Interviewer: The target is a 4Fe-4S ferredoxin-type domain-containing protein from an unclassified Lactobacillus, possibly just one domain of it: MKLLLDSKRCIACGLCLREHPELFDLDDRGIAHFKKNLTSDSSVEIDSKKAKDLRSTITNCPGKAFRIDR

The starting nanobody, numbered sequentially along its chain, is: EVQLVESGGGLVQAGGSLRLSCAASGFTSPPPSMTWYRQAPGKEREWVAAIRLDGIPFYADSVKGRFTISRDNSKNTVYLQMNSLKPEDTAVYYCNVFVRVGKGVFEDYWGQGTQVTVSS

Designer: Every structure and binding effect described here is predicted by computation, not measured.

Interviewer: What does R100K do, in the binder's CDR3?

Designer: Predicted affinity stays about the same. Arg100 hydrogen-bonds to the backbone of the target's Leu26, whereas lysine forms a salt bridge with the target's Asp25. One polar contact seems to compensate for the other, and arginine stays.

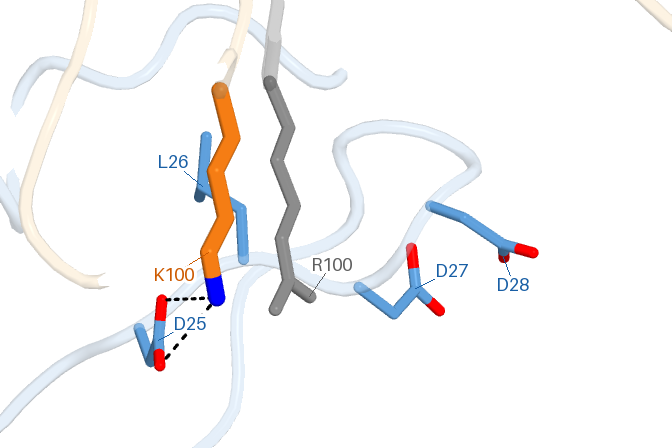
R100K near the target's Asp25 and Leu26, with the old side chain gray, the new one orange and target residues blue. Throughout, dashed lines are the polar contacts of just the one model drawn; the text follows the consensus of the predictions, so the two can differ.

Interviewer: How about S33K in CDR1 together with F106D in CDR3?

Designer: Predicted affinity decreases, and the mutant cannot be placed reliably on the target. Ser33 normally hydrogen-bonds to the target's Ile11 backbone and rests against Ala12, while Phe106 lies on the target's Leu17 and Leu26. Both swaps bring charge to largely nonpolar surfaces, so either could be responsible.

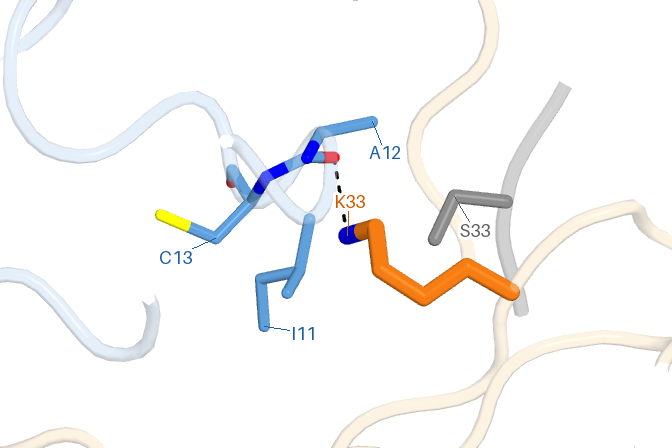
S33K with the target's Ile11, Ala12 and Cys13.

Interviewer: And A50E, in CDR2?

Designer: It decreases predicted affinity, leaving the binding position uncertain. Ala50 sits against the target's Ile11, where a larger, charged glutamate probably lacks both room and a polar partner.

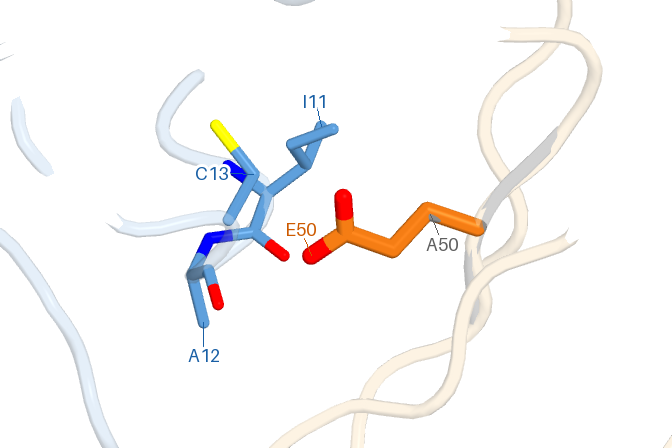
A50E laid onto the earlier design's pose, near the target's Ile11, Ala12 and Cys13.

Interviewer: What happens with F98N in CDR3?

Designer: Predicted affinity hardly moves. Phe98 covers the target's Cys13, Gly14, Arg18 and Leu26. Asparagine reaches only Cys13 and Gly14, but adds a hydrogen bond to the Cys13 backbone. Elsewhere, the binder's Ser33 gains a hydrogen bond to the target's Ala12 backbone, while Arg52 loses its bond to the target's Lys8. The changes appear to balance, and the starting design stands.

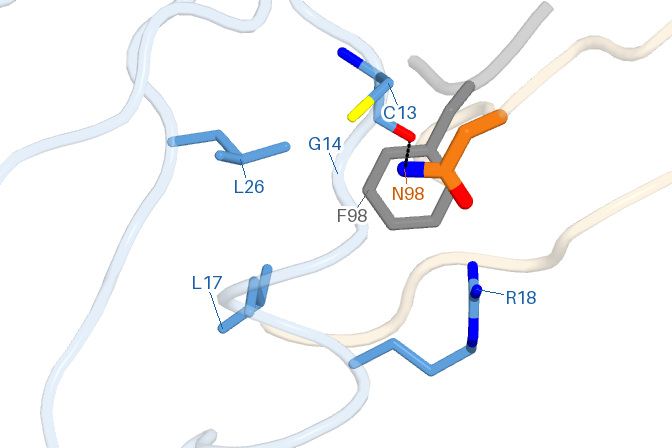
F98N among the target's Cys13, Gly14, Arg18 and Leu26.

Interviewer: Suppose F98L is paired with G102A, also in CDR3.

Designer: The predicted affinity is much the same. Leucine only grazes the patch that phenylalanine covers, and position 102 makes no lasting contact as either residue. The binder's Arg52 and Arg100 lose their backbone bonds to the target's Lys8 and Leu26, respectively. These losses don't explain the level result, though the ring at 98 looks dispensable.

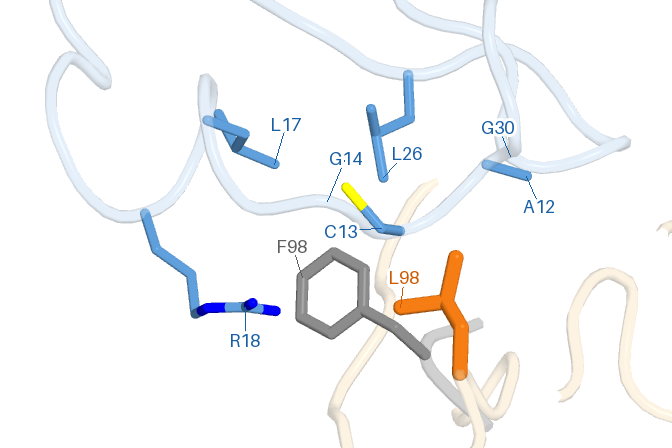
F98L near the target's Cys13, Gly14, Leu26 and Gly30.

Interviewer: What about D54F in CDR2?

Designer: It leaves predicted affinity essentially unchanged. Asp54 has no stable partner on the target, and phenylalanine merely brushes the target's Arg29, probably burying too little surface to matter.

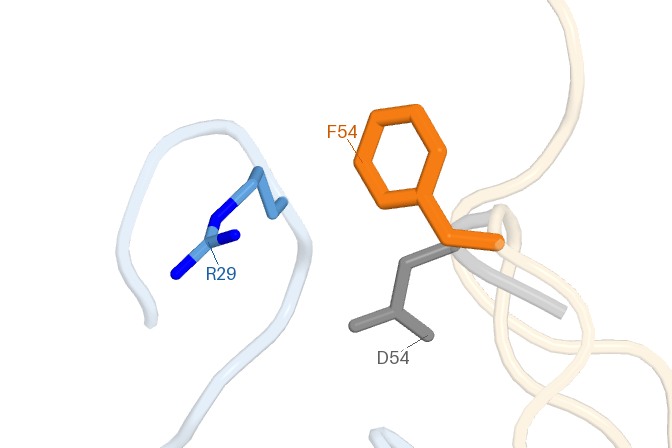
D54F and the target's Arg29.

Interviewer: How do P32D in CDR1 and D108M in CDR3 fare together?

Designer: Predicted affinity decreases, with no dependable model of the complex. The pair removes Pro32, which rests on the target's Arg29 and Gly30, and the salt bridge from Asp108 to the target's Arg18. Losing proline might loosen CDR1, and methionine cannot pair with a charge, but their effects can't be separated here.

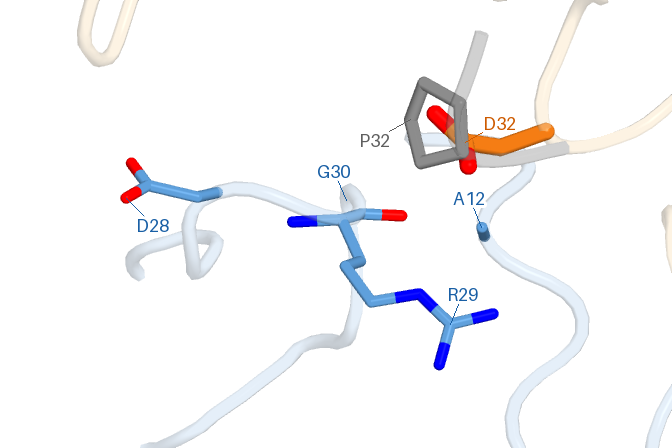
P32D near the target's Ala12, Arg29 and Gly30.

Interviewer: And D54W with F58L, both in CDR2?

Designer: This mutant shows a decrease in predicted affinity, and its placement is doubtful. Phe58 lies against the target's Arg9 and Ile11, and leucine may cover them less well. Alternatively, tryptophan may be too bulky at 54, where aspartate makes no regular contact.

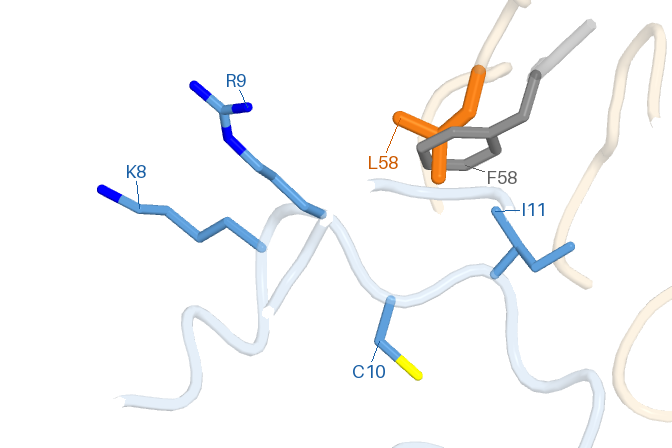
F58L beside the target's Arg9 and Ile11.

Interviewer: What comes of T35V in CDR1 plus F106W in CDR3?

Designer: Predicted affinity increases, making this the best design so far, and both swaps carry forward. Thr35 has no consistent contact, while valine lightly touches the target's Cys13. Tryptophan keeps phenylalanine's contacts with the target's Leu17 and Leu26 and extends to Gly30. The binder also shifts: its Pro32 moves from the target's Arg29 and Gly30 to Ala12, and its framework Trp47 reaches the target's Asn60. Better nonpolar coverage may explain the gain, but neither swap can take the credit alone.

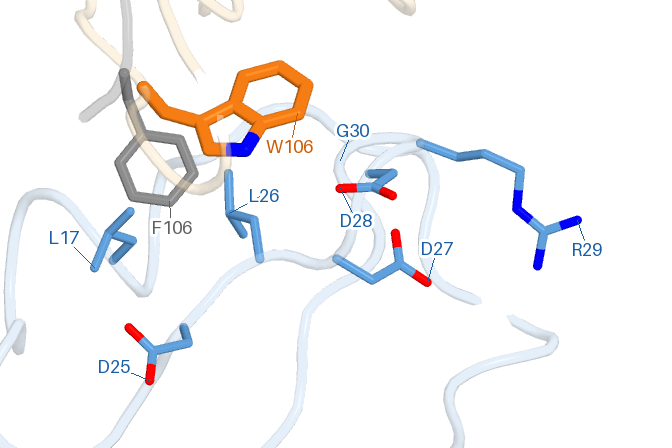
F106W with the target's Leu17, Leu26 and Gly30.

Interviewer: On that new background, what does D108L do?

Designer: It decreases predicted affinity. Leucine still touches Arg18, on a target helix, but cannot form aspartate's salt bridge. A new contact between the binder's Tyr37 and the target's Leu15 doesn't make up the difference, which suggests the negative charge matters.

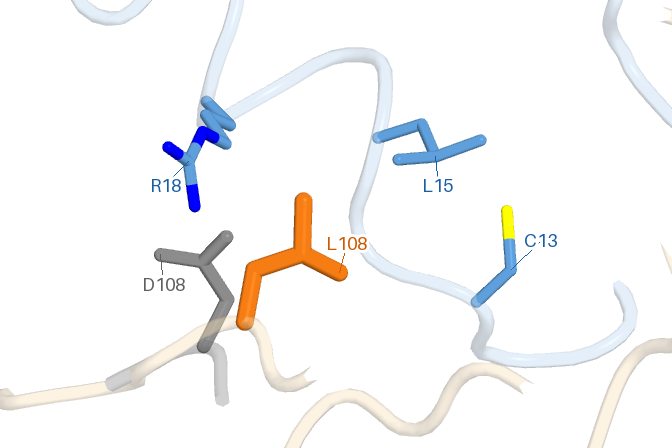
D108L near the target's Leu15 and Arg18.

Interviewer: And F98N again, now alongside Val35 and Trp106?

Designer: This time predicted affinity increases, and the mutant becomes the best design so far. Asparagine keeps the contacts with the target's Cys13 and Gly14 and gives up Arg18 and Leu26, while the binder's Ser33 loses a bond to the target's Ala12 backbone. The contacts alone don't explain the gain. Perhaps a compact residue suits the shifted pose, with Trp106 already covering Leu26. A swap that is neutral on one background can help on another.

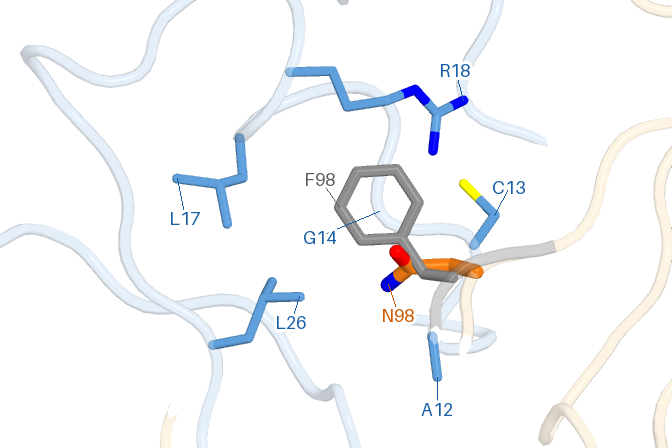
F98N with the target's Cys13, Gly14, Arg18 and Leu26.

Interviewer: What if V35T restores the threonine while N98D goes in?

Designer: Predicted affinity decreases sharply, and no convincing arrangement emerges. In the best design so far, Val35 rests on the target's Pro62, and Asn98 on its Cys13 and Gly14. These swaps roughly preserve shape but add a hydroxyl and a charge. Burying either could be costly, and the pair doesn't reveal which matters more.

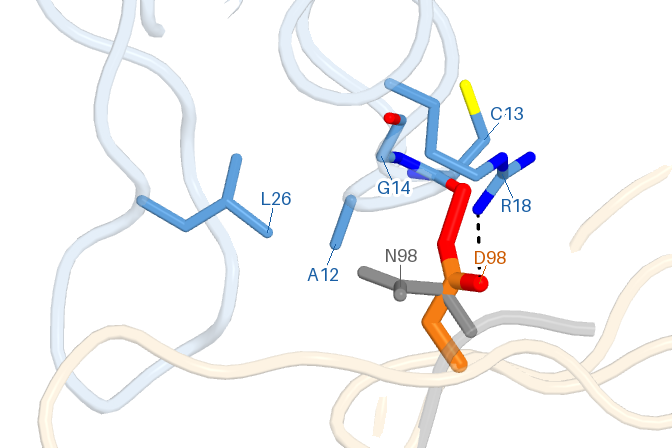
N98D near the target's Cys13, Gly14 and Arg18.

Interviewer: How does N98Y compare?

Designer: Tyrosine decreases predicted affinity. It spreads beyond the target's Cys13 and Gly14 to Leu17, Arg18 and Leu26, much as phenylalanine does. Touching more of the target is no guarantee of improvement, and an aromatic ring may crowd this spot in the shifted pose.

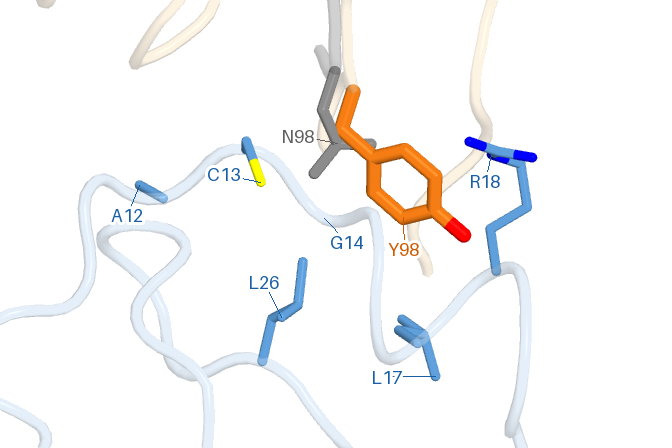
N98Y among the target's Cys13, Gly14, Leu17, Arg18 and Leu26.

Interviewer: What about G102A by itself?

Designer: There is no appreciable change in predicted affinity. Neither residue engages the target consistently, so the added methyl presumably has little to act on. Glycine stays.

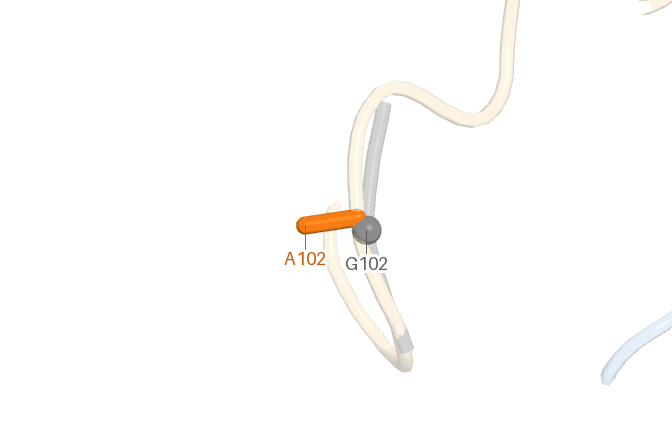
G102A, with no target residue close enough to be drawn.

Interviewer: And R52K, in CDR2?

Designer: With lysine, predicted affinity increases, and this is now the best design so far. At this stage Arg52 simply leans on the target's Ile11, without its original backbone hydrogen bonds. Lysine makes the same contact, so the reason isn't evident. Its slimmer tip may fit more easily while keeping the positive charge.

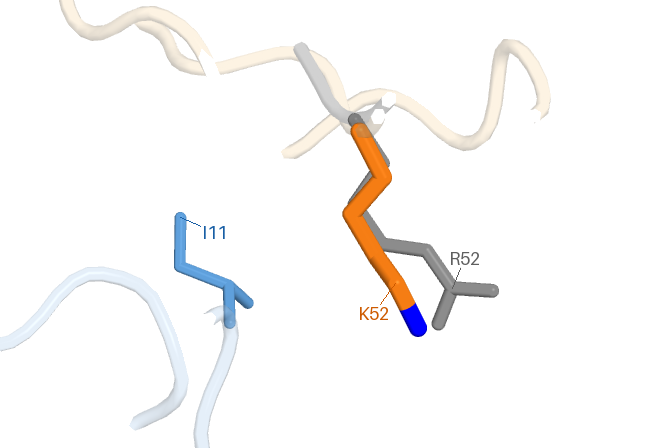
R52K beside the target's Ile11.

Interviewer: What is the effect of S33V?

Designer: A decrease in predicted affinity. Valine touches the target's Ile11 and Cys13 but lacks the hydroxyl that lets serine bond to the Ile11 backbone. The binder's Ala50 also loses contact with the target's Pro62, although its Glu44 gains a hydrogen bond to the target's Ser56. Serine's bond seems worth more than the extra nonpolar contact.

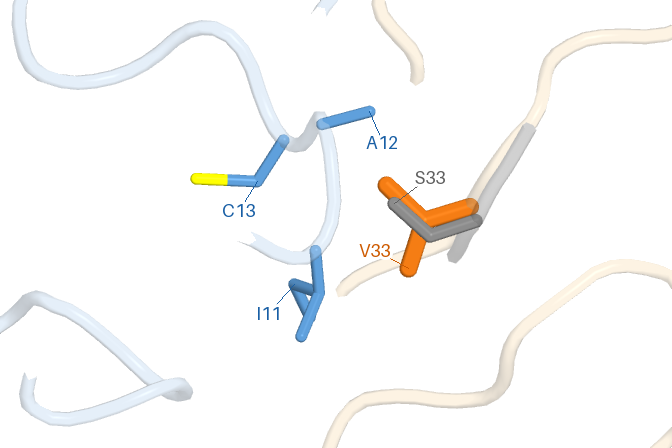
S33V with the target's Ile11, Ala12 and Cys13.

Interviewer: How does N98R turn out?

Designer: Predicted affinity decreases steeply. Arginine keeps asparagine's contact with the target's Gly14, loses Cys13, and brings a positive charge close to the target's Arg18. The binder's Ala50 also comes away from the target's Pro62. Repulsion and excess length are both plausible causes.

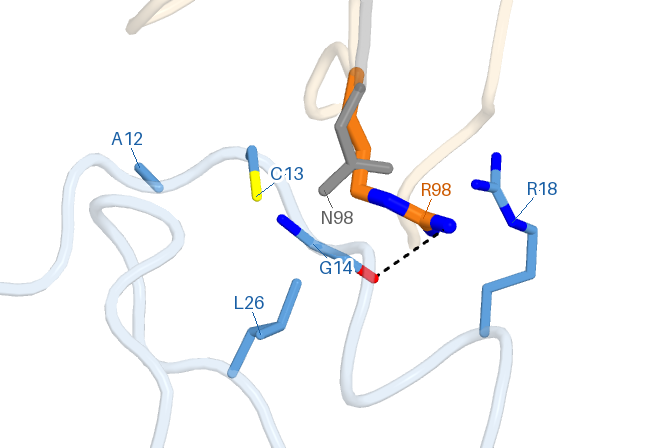
N98R near the target's Gly14 and Arg18.

Interviewer: And F58V combined with N98S?

Designer: Together they cause a large decrease in predicted affinity. Valine keeps phenylalanine's contact with the target's Ile11 and adds Pro62, which the binder's Ala50 leaves. Serine trades asparagine's fit against the target's Cys13 and Gly14 for hydrogen bonds to the Cys13 backbone and Arg18. Such contacts hardly account for the drop. Both side chains shrink and may leave gaps, but neither can be singled out.

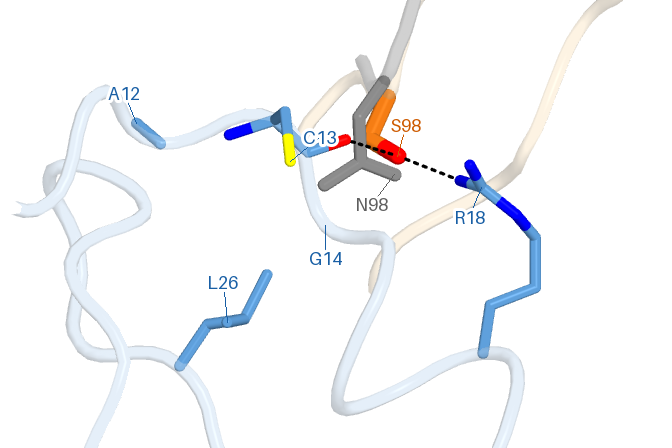
N98S with the target's Cys13, Gly14 and Arg18.

Interviewer: What does N98P do?

Designer: It greatly decreases predicted affinity, and the mutant has no trustworthy placement. Proline constrains the backbone and removes its amide hydrogen, which may distort the part of CDR3 that holds Asn98 against the target's Cys13 and Gly14.

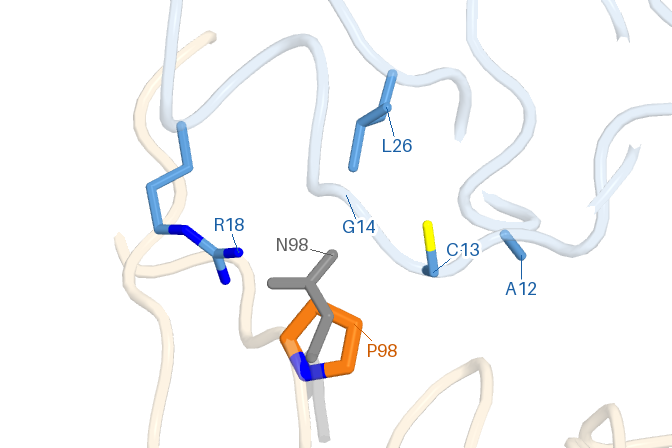
N98P near the target's Cys13 and Gly14.

Interviewer: Which design comes out best overall?

Designer: The one carrying T35V, R52K, F98N and F106W. Its predicted affinity is far higher than that of the starting design, and its interface is modelled with confidence. Its sequence is: EVQLVESGGGLVQAGGSLRLSCAASGFTSPPPSMVWYRQAPGKEREWVAAIKLDGIPFYADSVKGRFTISRDNSKNTVYLQMNSLKPEDTAVYYCNVNVRVGKGVWEDYWGQGTQVTVSS

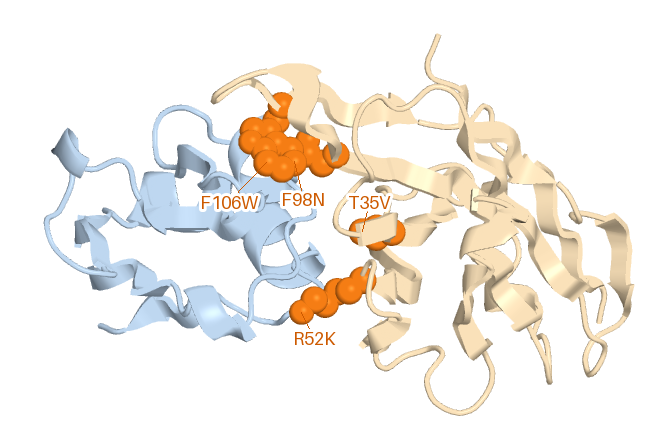
The whole final complex, with the target pale blue, the binder pale orange and side chains that differ from the start as orange spheres.

Interviewer: So what does this target want from a binder?

Designer: The predictions favor a close fit around the target loop from Ile11 to Gly14. That means a small hydrogen-bonding serine at binder position 33 and a compact, neutral asparagine at 98, with Pro32 against Ala12, and Lys52 and Phe58 against Ile11. The binder's Val35, Trp47 and Ala50 provide nonpolar cover for the target's Pro62, while the broad ring of Trp106 spans the target's Leu26, Arg29 and Gly30. The benefit of Val35 and Trp106 is seen only as a pair.

They also favor complementary charges, especially the binder's Asp108 opposite the target's Arg18. In the final model, the binder's Arg100 and Asp61 also pair with the target's Asp28 and Lys64, respectively. They argue against glutamate at 50, nonpolar replacements for Ser33 or Asp108, and, in the final pose, an aromatic ring, arginine or proline at 98. Above all, they favor side chains that match the local space and polarity over those that simply touch more of the target.